How does a small protein take hold of a surface that is both greasy and charged? That was the problem posed by a carrier domain-containing protein from Paenibacillaceae. The site mixed leucines, isoleucines and valines with several acidic side chains and a lysine, so a binder had to cover hydrocarbon without stranding charges away from water.

The target sequence: MIQLTKEQEIMGFLRKTIANLTENPALEQELEDDQLIQQAGMDSVRIIKLIVEIELNYEIAFDDDELLTENFATLKVIGEQINQKLGVSL

The starting binder, a 74-residue miniprotein: QEYLLLLFPKLSRKVMEMVEENIPIPSPETRTKVRILIRRAVLKVLEKDGGSPEDIEEELKEIGKEVIKEVARQ

Every structure and outcome here was predicted by a structural model, and none was verified by measurement.

At the outset, the binder's first helix lay against the target's Ile48 and Leu67, while its second ran across Lys49, Val52, Glu55 and Ile60. A script chose the edits, applying each step to the best design so far, which we will call the current lead.

## Step 1: Positions 2 and 39

We begin with Glu2→Thr + Arg39→Trp. The binder's Glu2 only grazed the target's Ser44, but Arg39 was busy, forming salt bridges with Glu55 and Asp64 and a hydrogen bond to the Phe62 backbone.

The predicted consequence was that binding worsened, and the starting design stayed. The variant could not be placed on the target with confidence. A bulky indole may have suited that acidic spot poorly, though the two edits could not be separated.

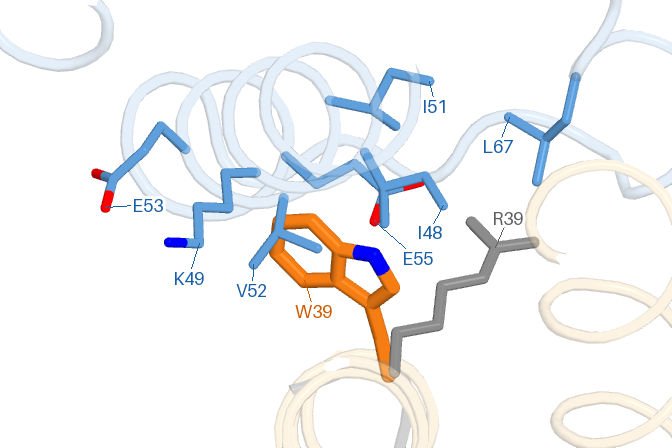
Arg39→Trp, laid onto the earlier pose near the target's Val52, Glu55 and Leu67, with the old side chain gray, the new one orange and target residues blue. In every panel, a dashed line is a polar contact in that particular model; the text goes by what most predictions agree on, which may be fewer bonds.

## Step 2: Position 40

Next came Arg40→Lys, at a second-helix residue that rested on the target's Val52.

For modelled binding, the edit was inconsequential, and it was set aside. Lysine just brushed Val52 and Leu56, while the binder's Ile36 gained contact with Leu56. Both side chains offer a positive charge on a hydrocarbon stem, which probably made the exchange easy.

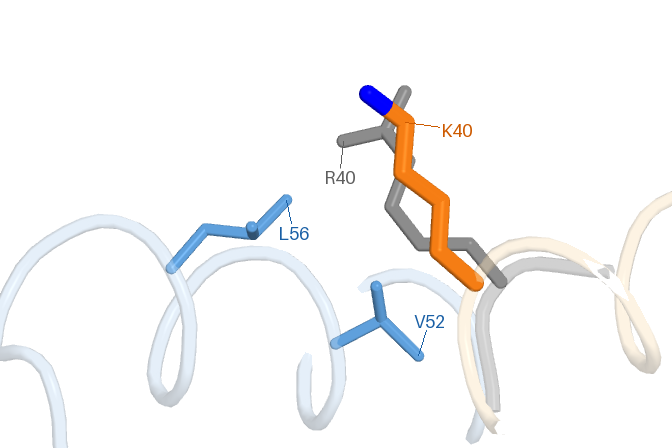
Arg40→Lys beside the target's Val52 and Leu56.

## Step 3: Position 13

Arg13→Gln altered a first-helix residue that formed a salt bridge with the target's Asp64.

This variant was expected to bind on par with the current lead, and was not kept. Glutamine hardly reached Asp64, and the binder's Ile36 again picked up Leu56. The salt bridge apparently contributed little, as is common when water competes for both charges.

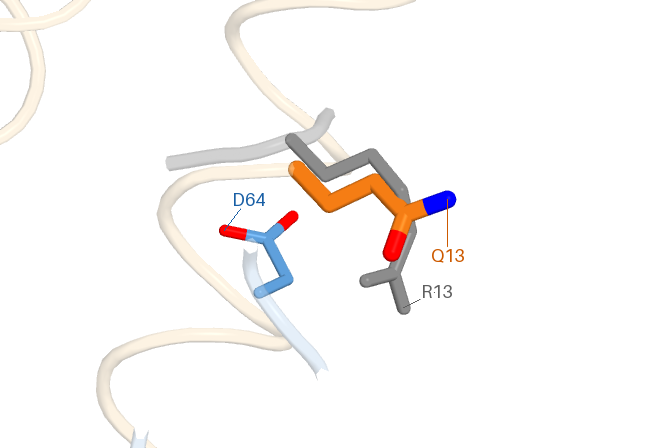
Arg13→Gln with the target's Asp64.

## Step 4: Positions 4, 8 and 39

Now consider Leu4→Ile + Phe8→Arg + Arg39→Ile. The binder's Leu4 lightly touched the target's Val45 and Ile48, Phe8 lay on Ile48 and Leu67, and Arg39 held its polar network around Glu55.

Predicted engagement with the target faded, and the edits were dropped. No dependable pose emerged. Plausibly the chemistry was mismatched twice, with a charge facing hydrocarbon at position 8 and hydrocarbon facing acids at position 39, but no single edit could be blamed.

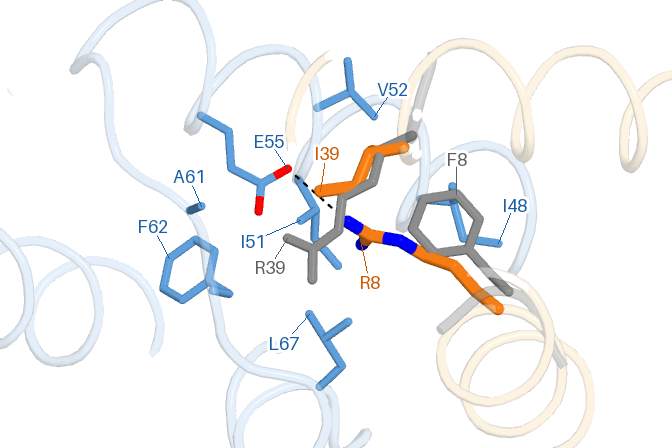
Arg39→Ile and Phe8→Arg among the target's Ile48, Val52, Glu55, Phe62 and Leu67.

## Step 5: Position 39

Arg39→His came alone, replacing the arginine that linked the target's Glu55, Asp64 and Phe62 backbone.

Here computed binding improved greatly, and the variant became the current lead. Histidine lay against Glu55 and hydrogen-bonded to it, giving up arginine's other partners. The binder's Ile36 gained Leu56, but that had also happened in steps without benefit.

Why should fewer polar contacts be better? The contacts alone did not say. Perhaps a compact polar ring satisfied Glu55 without having to immobilize a long, charged chain. That reading would also fit the earlier variants, since tryptophan is much larger and isoleucine's side chain cannot hydrogen-bond.

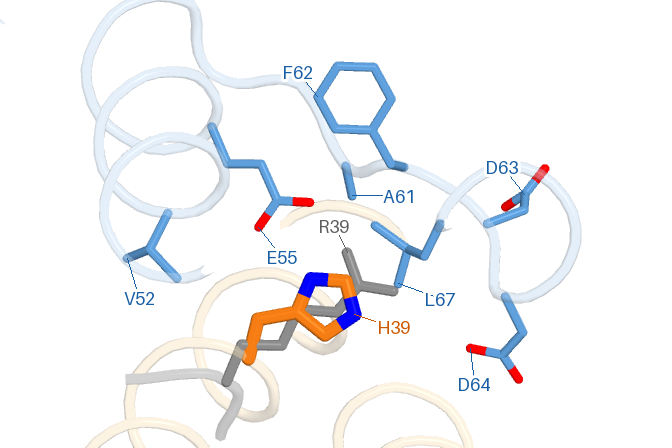
Arg39→His with the target's Val52, Glu55, Phe62 and Asp64.

## Step 6: Positions 2, 40 and 47

This step combined Glu2→Asp + Arg40→Tyr + Glu47→Thr. In the current lead, Glu2 hydrogen-bonded to the target's Ser44, Arg40 covered Val52 and Leu56, and Glu47 made a salt bridge with Lys49.

The combination was predicted to make little difference and went no further. Aspartate and tyrosine preserved their predecessors' contacts, while threonine only skimmed Val45 and Lys49, and the binder's Pro9 lost touch with Asp64. Either the Lys49 salt bridge was dispensable or another edit offset its loss.

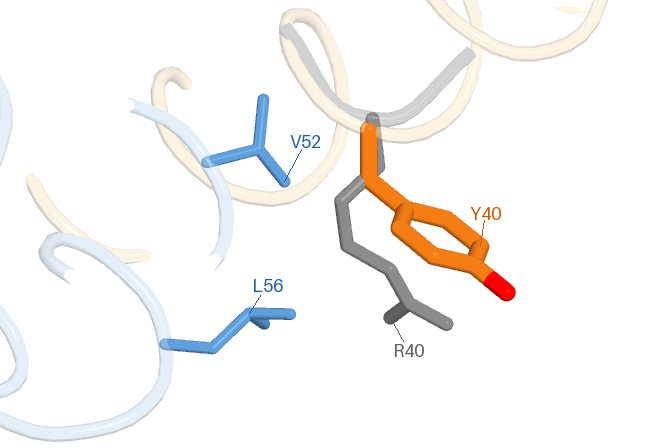
Arg40→Tyr beside the target's Val52 and Leu56.

## Step 7: Positions 2 and 40

Glu2→Asp + Arg40→Lys revisited the binder's contacts with the target's Ser44, at position 2, and with Val52 and Leu56, at position 40.

The model pointed to stronger binding than the current lead, and both edits were carried forward. Asp2 made a backbone hydrogen bond with Ser44, and Lys40 leaned on Val52 alone. The shorter acid may have seated the binder's N-terminus better. Still, each edit had appeared earlier without benefit, in different company, so the credit belonged to the pair.

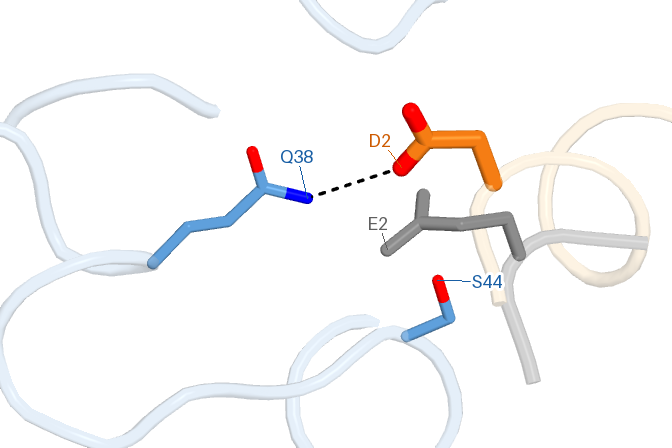
Glu2→Asp near the target's Gln38 and Ser44.

## Step 8: Positions 58 and 71

Glu58→Gly + Val71→Ile took us to the binder's third helix, where neither residue had a lasting contact with the target.

Modelled engagement remained steady, and the current lead stood. The new residues also stayed clear of the target, which presumably explained the result, although the binder's Asp2 added a hydrogen bond to Ser44.

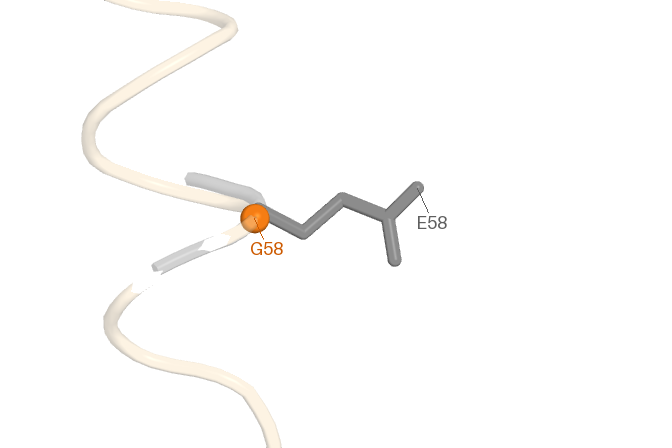
Glu58→Gly, with no target residue close enough to draw.

## Step 9: Positions 9, 13 and 35

Then came Pro9→Arg + Arg13→Tyr + Arg35→Asn. The binder's Pro9 sat on the target's Asp64 and Leu67, and Arg13 paired with Asp64. Arg35 touched Ala61, hydrogen-bonded to the Phe62 backbone and bridged to Asp63 and Asp64.

Binding held in the prediction, and the edits were not retained. Tyr13 disengaged and Asn35 kept only Ala61, but Arg9 lay on Leu67 and engaged Asp64 through a salt bridge and a hydrogen bond to its backbone. The binder's Leu5 shifted from Ile47 and Thr69 to Leu67 and Leu68. The new arginine may have compensated for the two removed, or these charge pairs may simply have mattered little.

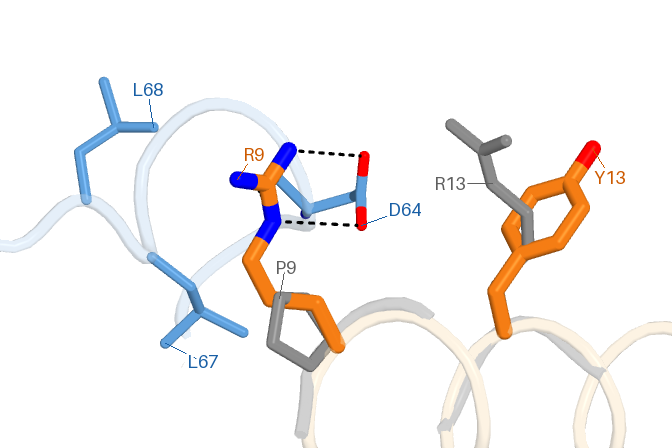
Pro9→Arg and Arg13→Tyr with the target's Asp64, Leu67 and Leu68.

## Step 10: Positions 9, 22 and 69

In Pro9→Ala + Asn22→Arg + Lys69→Ala, only the proline had steady target contacts, with Asp64 and Leu67.

For predicted binding, the set was beneficial, and all three edits entered the current lead. Ala9 kept Leu67, and the other two stayed off the interface. The binder's Gln1 now lay against Leu68 and hydrogen-bonded to the backbones of Leu67 and Thr69, while Leu5 lost Ile47 and Thr69.

Proline lacks the amide hydrogen that helices use, so alanine might have let the first helix settle differently. Yet the arginine variant had also removed that proline without a net gain, and the two distant edits could have contributed.

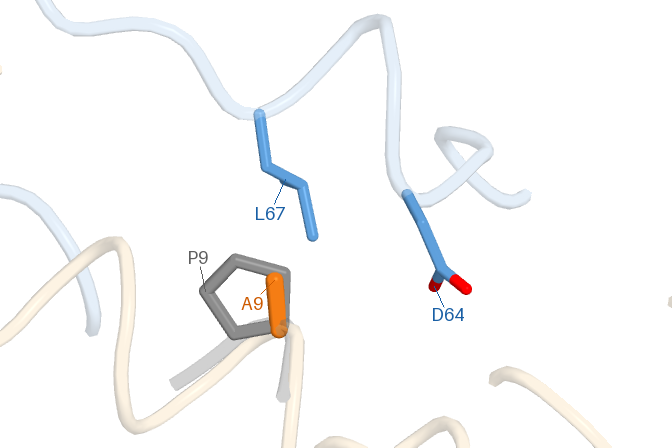
Pro9→Ala beside the target's Asp64 and Leu67.

## Step 11: Position 35

Arg35→Val tested a second-helix residue that now touched the target's Ala61 and hydrogen-bonded to the Phe62 backbone.

The expectation was binding on par with the current lead, so arginine stayed. Valine kept Ala61 but lost the hydrogen bond. Elsewhere, the binder's Arg31 formed a salt bridge with Asp63, Asp2 reached Thr69, and Ile36 let go of Ile60. As with asparagine, touching Ala61 seemed enough, perhaps helped by neighboring adjustments.

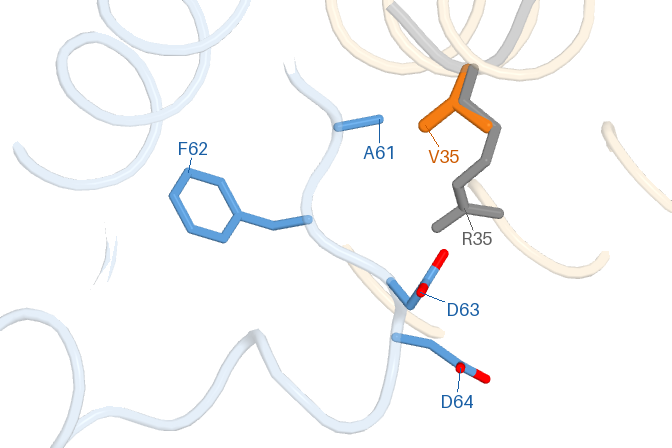
Arg35→Val near the target's Ala61, Phe62, Asp63 and Asp64.

## Step 12: Position 64

Gly64→Ala changed a residue in the binder's third helix that had no regular target partner.

Computed engagement stayed level, and the edit was left behind. Alanine found no partner either. It generally favors helices more than glycine does, but any such advantage did not show at the interface.

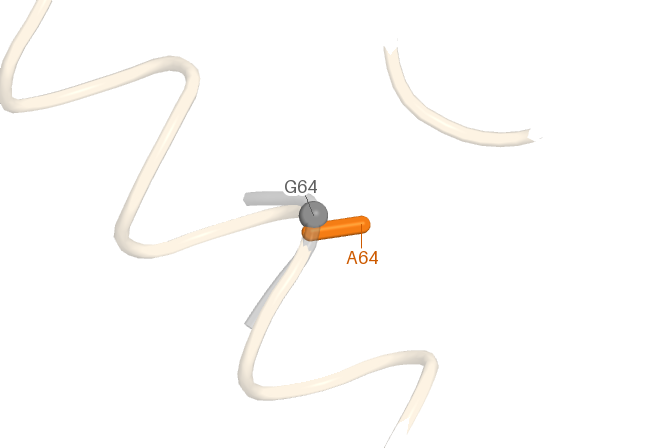
Gly64→Ala, with no target residue within drawing range.

## Step 13: Positions 1 and 11

Our next pair was Gln1→Ser + Leu11→Ile. The binder's Gln1 held the target's loop from Leu67 to Thr69, whereas Leu11 had no persistent target contact.

Binding worsened in the model, and the current lead was kept. Neither new residue engaged the target, and the binder's Asp2 lost its backbone hydrogen bond to Thr69. Serine was probably too short to replace glutamine, though a branched isoleucine could also have disturbed the first helix.

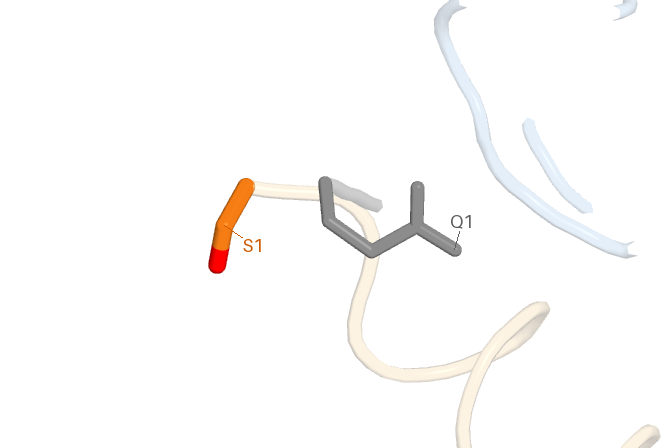
Gln1→Ser, with the old binder laid onto the new pose and no target residue close enough to draw.

## Step 14: Positions 41 and 71

Ala41→Gly + Val71→Ile involved the binder's second and third helices, at positions without stable target contacts.

The pair was inconsequential for predicted binding and was not adopted. Neither replacement engaged the target, and the helices apparently tolerated both.

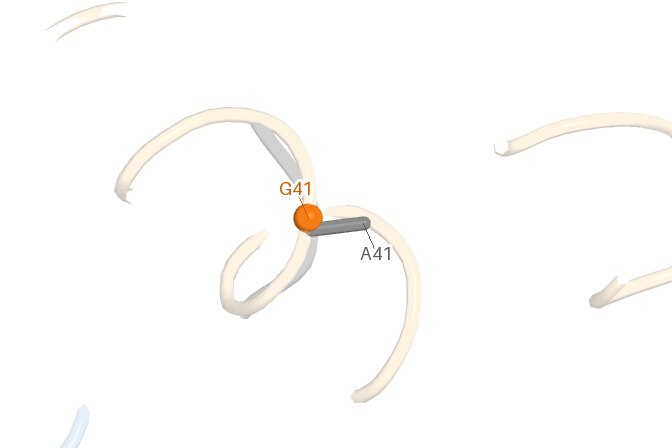
Ala41→Gly, with no target residue near enough to show.

## Step 15: Positions 4, 5 and 8

Leu4→Met + Leu5→Asn + Phe8→Val recast one face of the first helix. Leu4 covered the target's Ser44, Val45 and Ile48, Leu5 met Leu67 and Leu68, and Phe8 spanned Ile48 and Leu67.

This variant was expected to bind far more weakly than the current lead, and was discarded. None of the three replacements held a steady contact, and the binder's Gln1 lost its grip on the target's loop. A polar asparagine and a small valine likely left the hydrophobic patch poorly covered, though individual shares remained unknown.

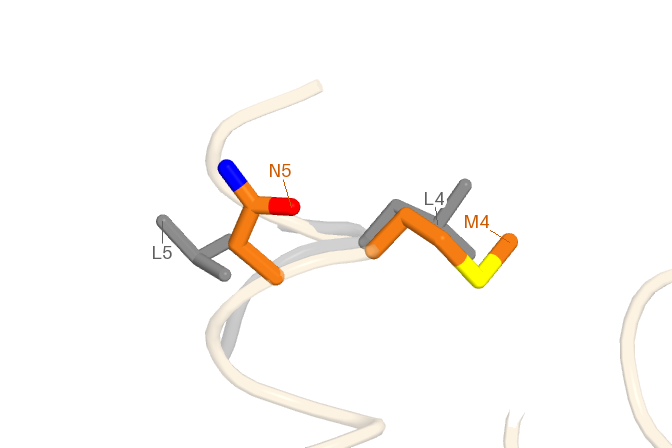
Leu5→Asn and Leu4→Met, with the old binder laid onto the new pose and no target residue close enough to draw.

## Step 16: Position 50

Gly50→Lys fell in a binder loop, at a residue with no sustained target contact.

Predicted engagement remained steady, and the current lead was unchanged. Lysine did not engage the target either, so its charge presumably faced solvent.

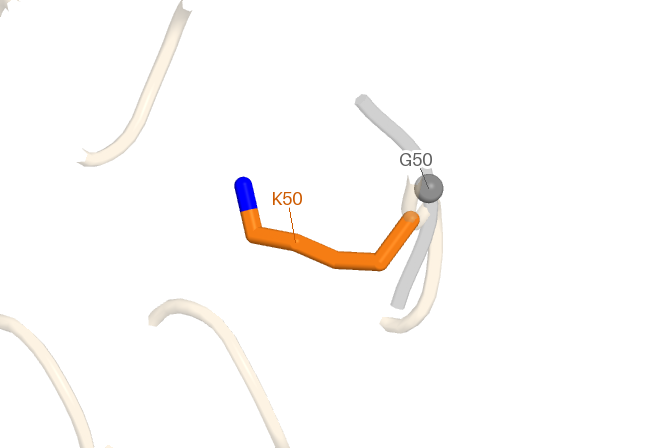
Gly50→Lys, with no target residue in drawing range.

## What the target wanted

The best design was the one from step 10, carrying Glu2→Asp + Pro9→Ala + Asn22→Arg + Arg39→His + Arg40→Lys + Lys69→Ala. Its interface was modelled with confidence, and its predicted binding was far better than at the start.

Its sequence: QDYLLLLFAKLSRKVMEMVEERIPIPSPETRTKVRILIHKAVLKVLEKDGGSPEDIEEELKEIGKEVIAEVARQ

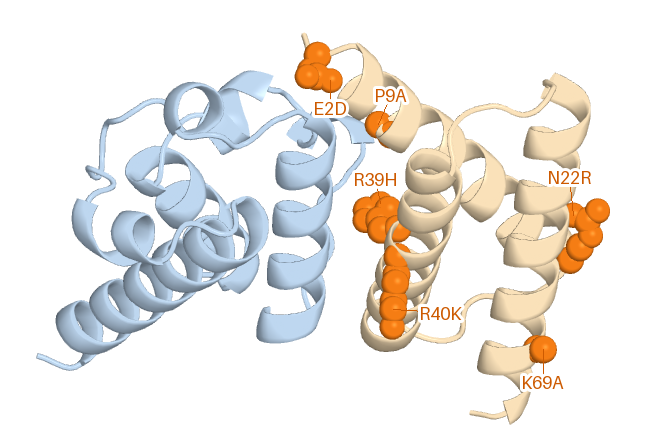
The final complex, with the target pale blue, the binder pale orange and the side chains that differ from the start as orange spheres.

The predictions favored a substantial hydrophobic face on the first helix, with the binder's Leu4, Leu5 and Phe8 covering the target's Val45, Ile48, Leu67 and Leu68, and a small Ala9 alongside. At the N-terminus, they favored polar residues, Gln1 and Asp2, hydrogen-bonding to Ser44 and the loop from Leu67 to Thr69.

On the second helix, the clearest preference was for a compact polar ring, His39, against the target's Glu55. The binder's Thr32, Ile36 and Leu43 supplied the surrounding packing, though they were never varied, and Lys40 laid its stem on Val52. Positions 13, 35 and perhaps 47 tolerated losing their charges, and edits made only away from the interface changed little.

The predictions argued against shrinking the first helix's hydrophobic face or making it polar, shortening Gln1, and putting a bulky or purely greasy residue at position 39, although each warning came from combined edits. Overall, they favored covered hydrocarbon and a few well-placed hydrogen bonds over an abundance of salt bridges.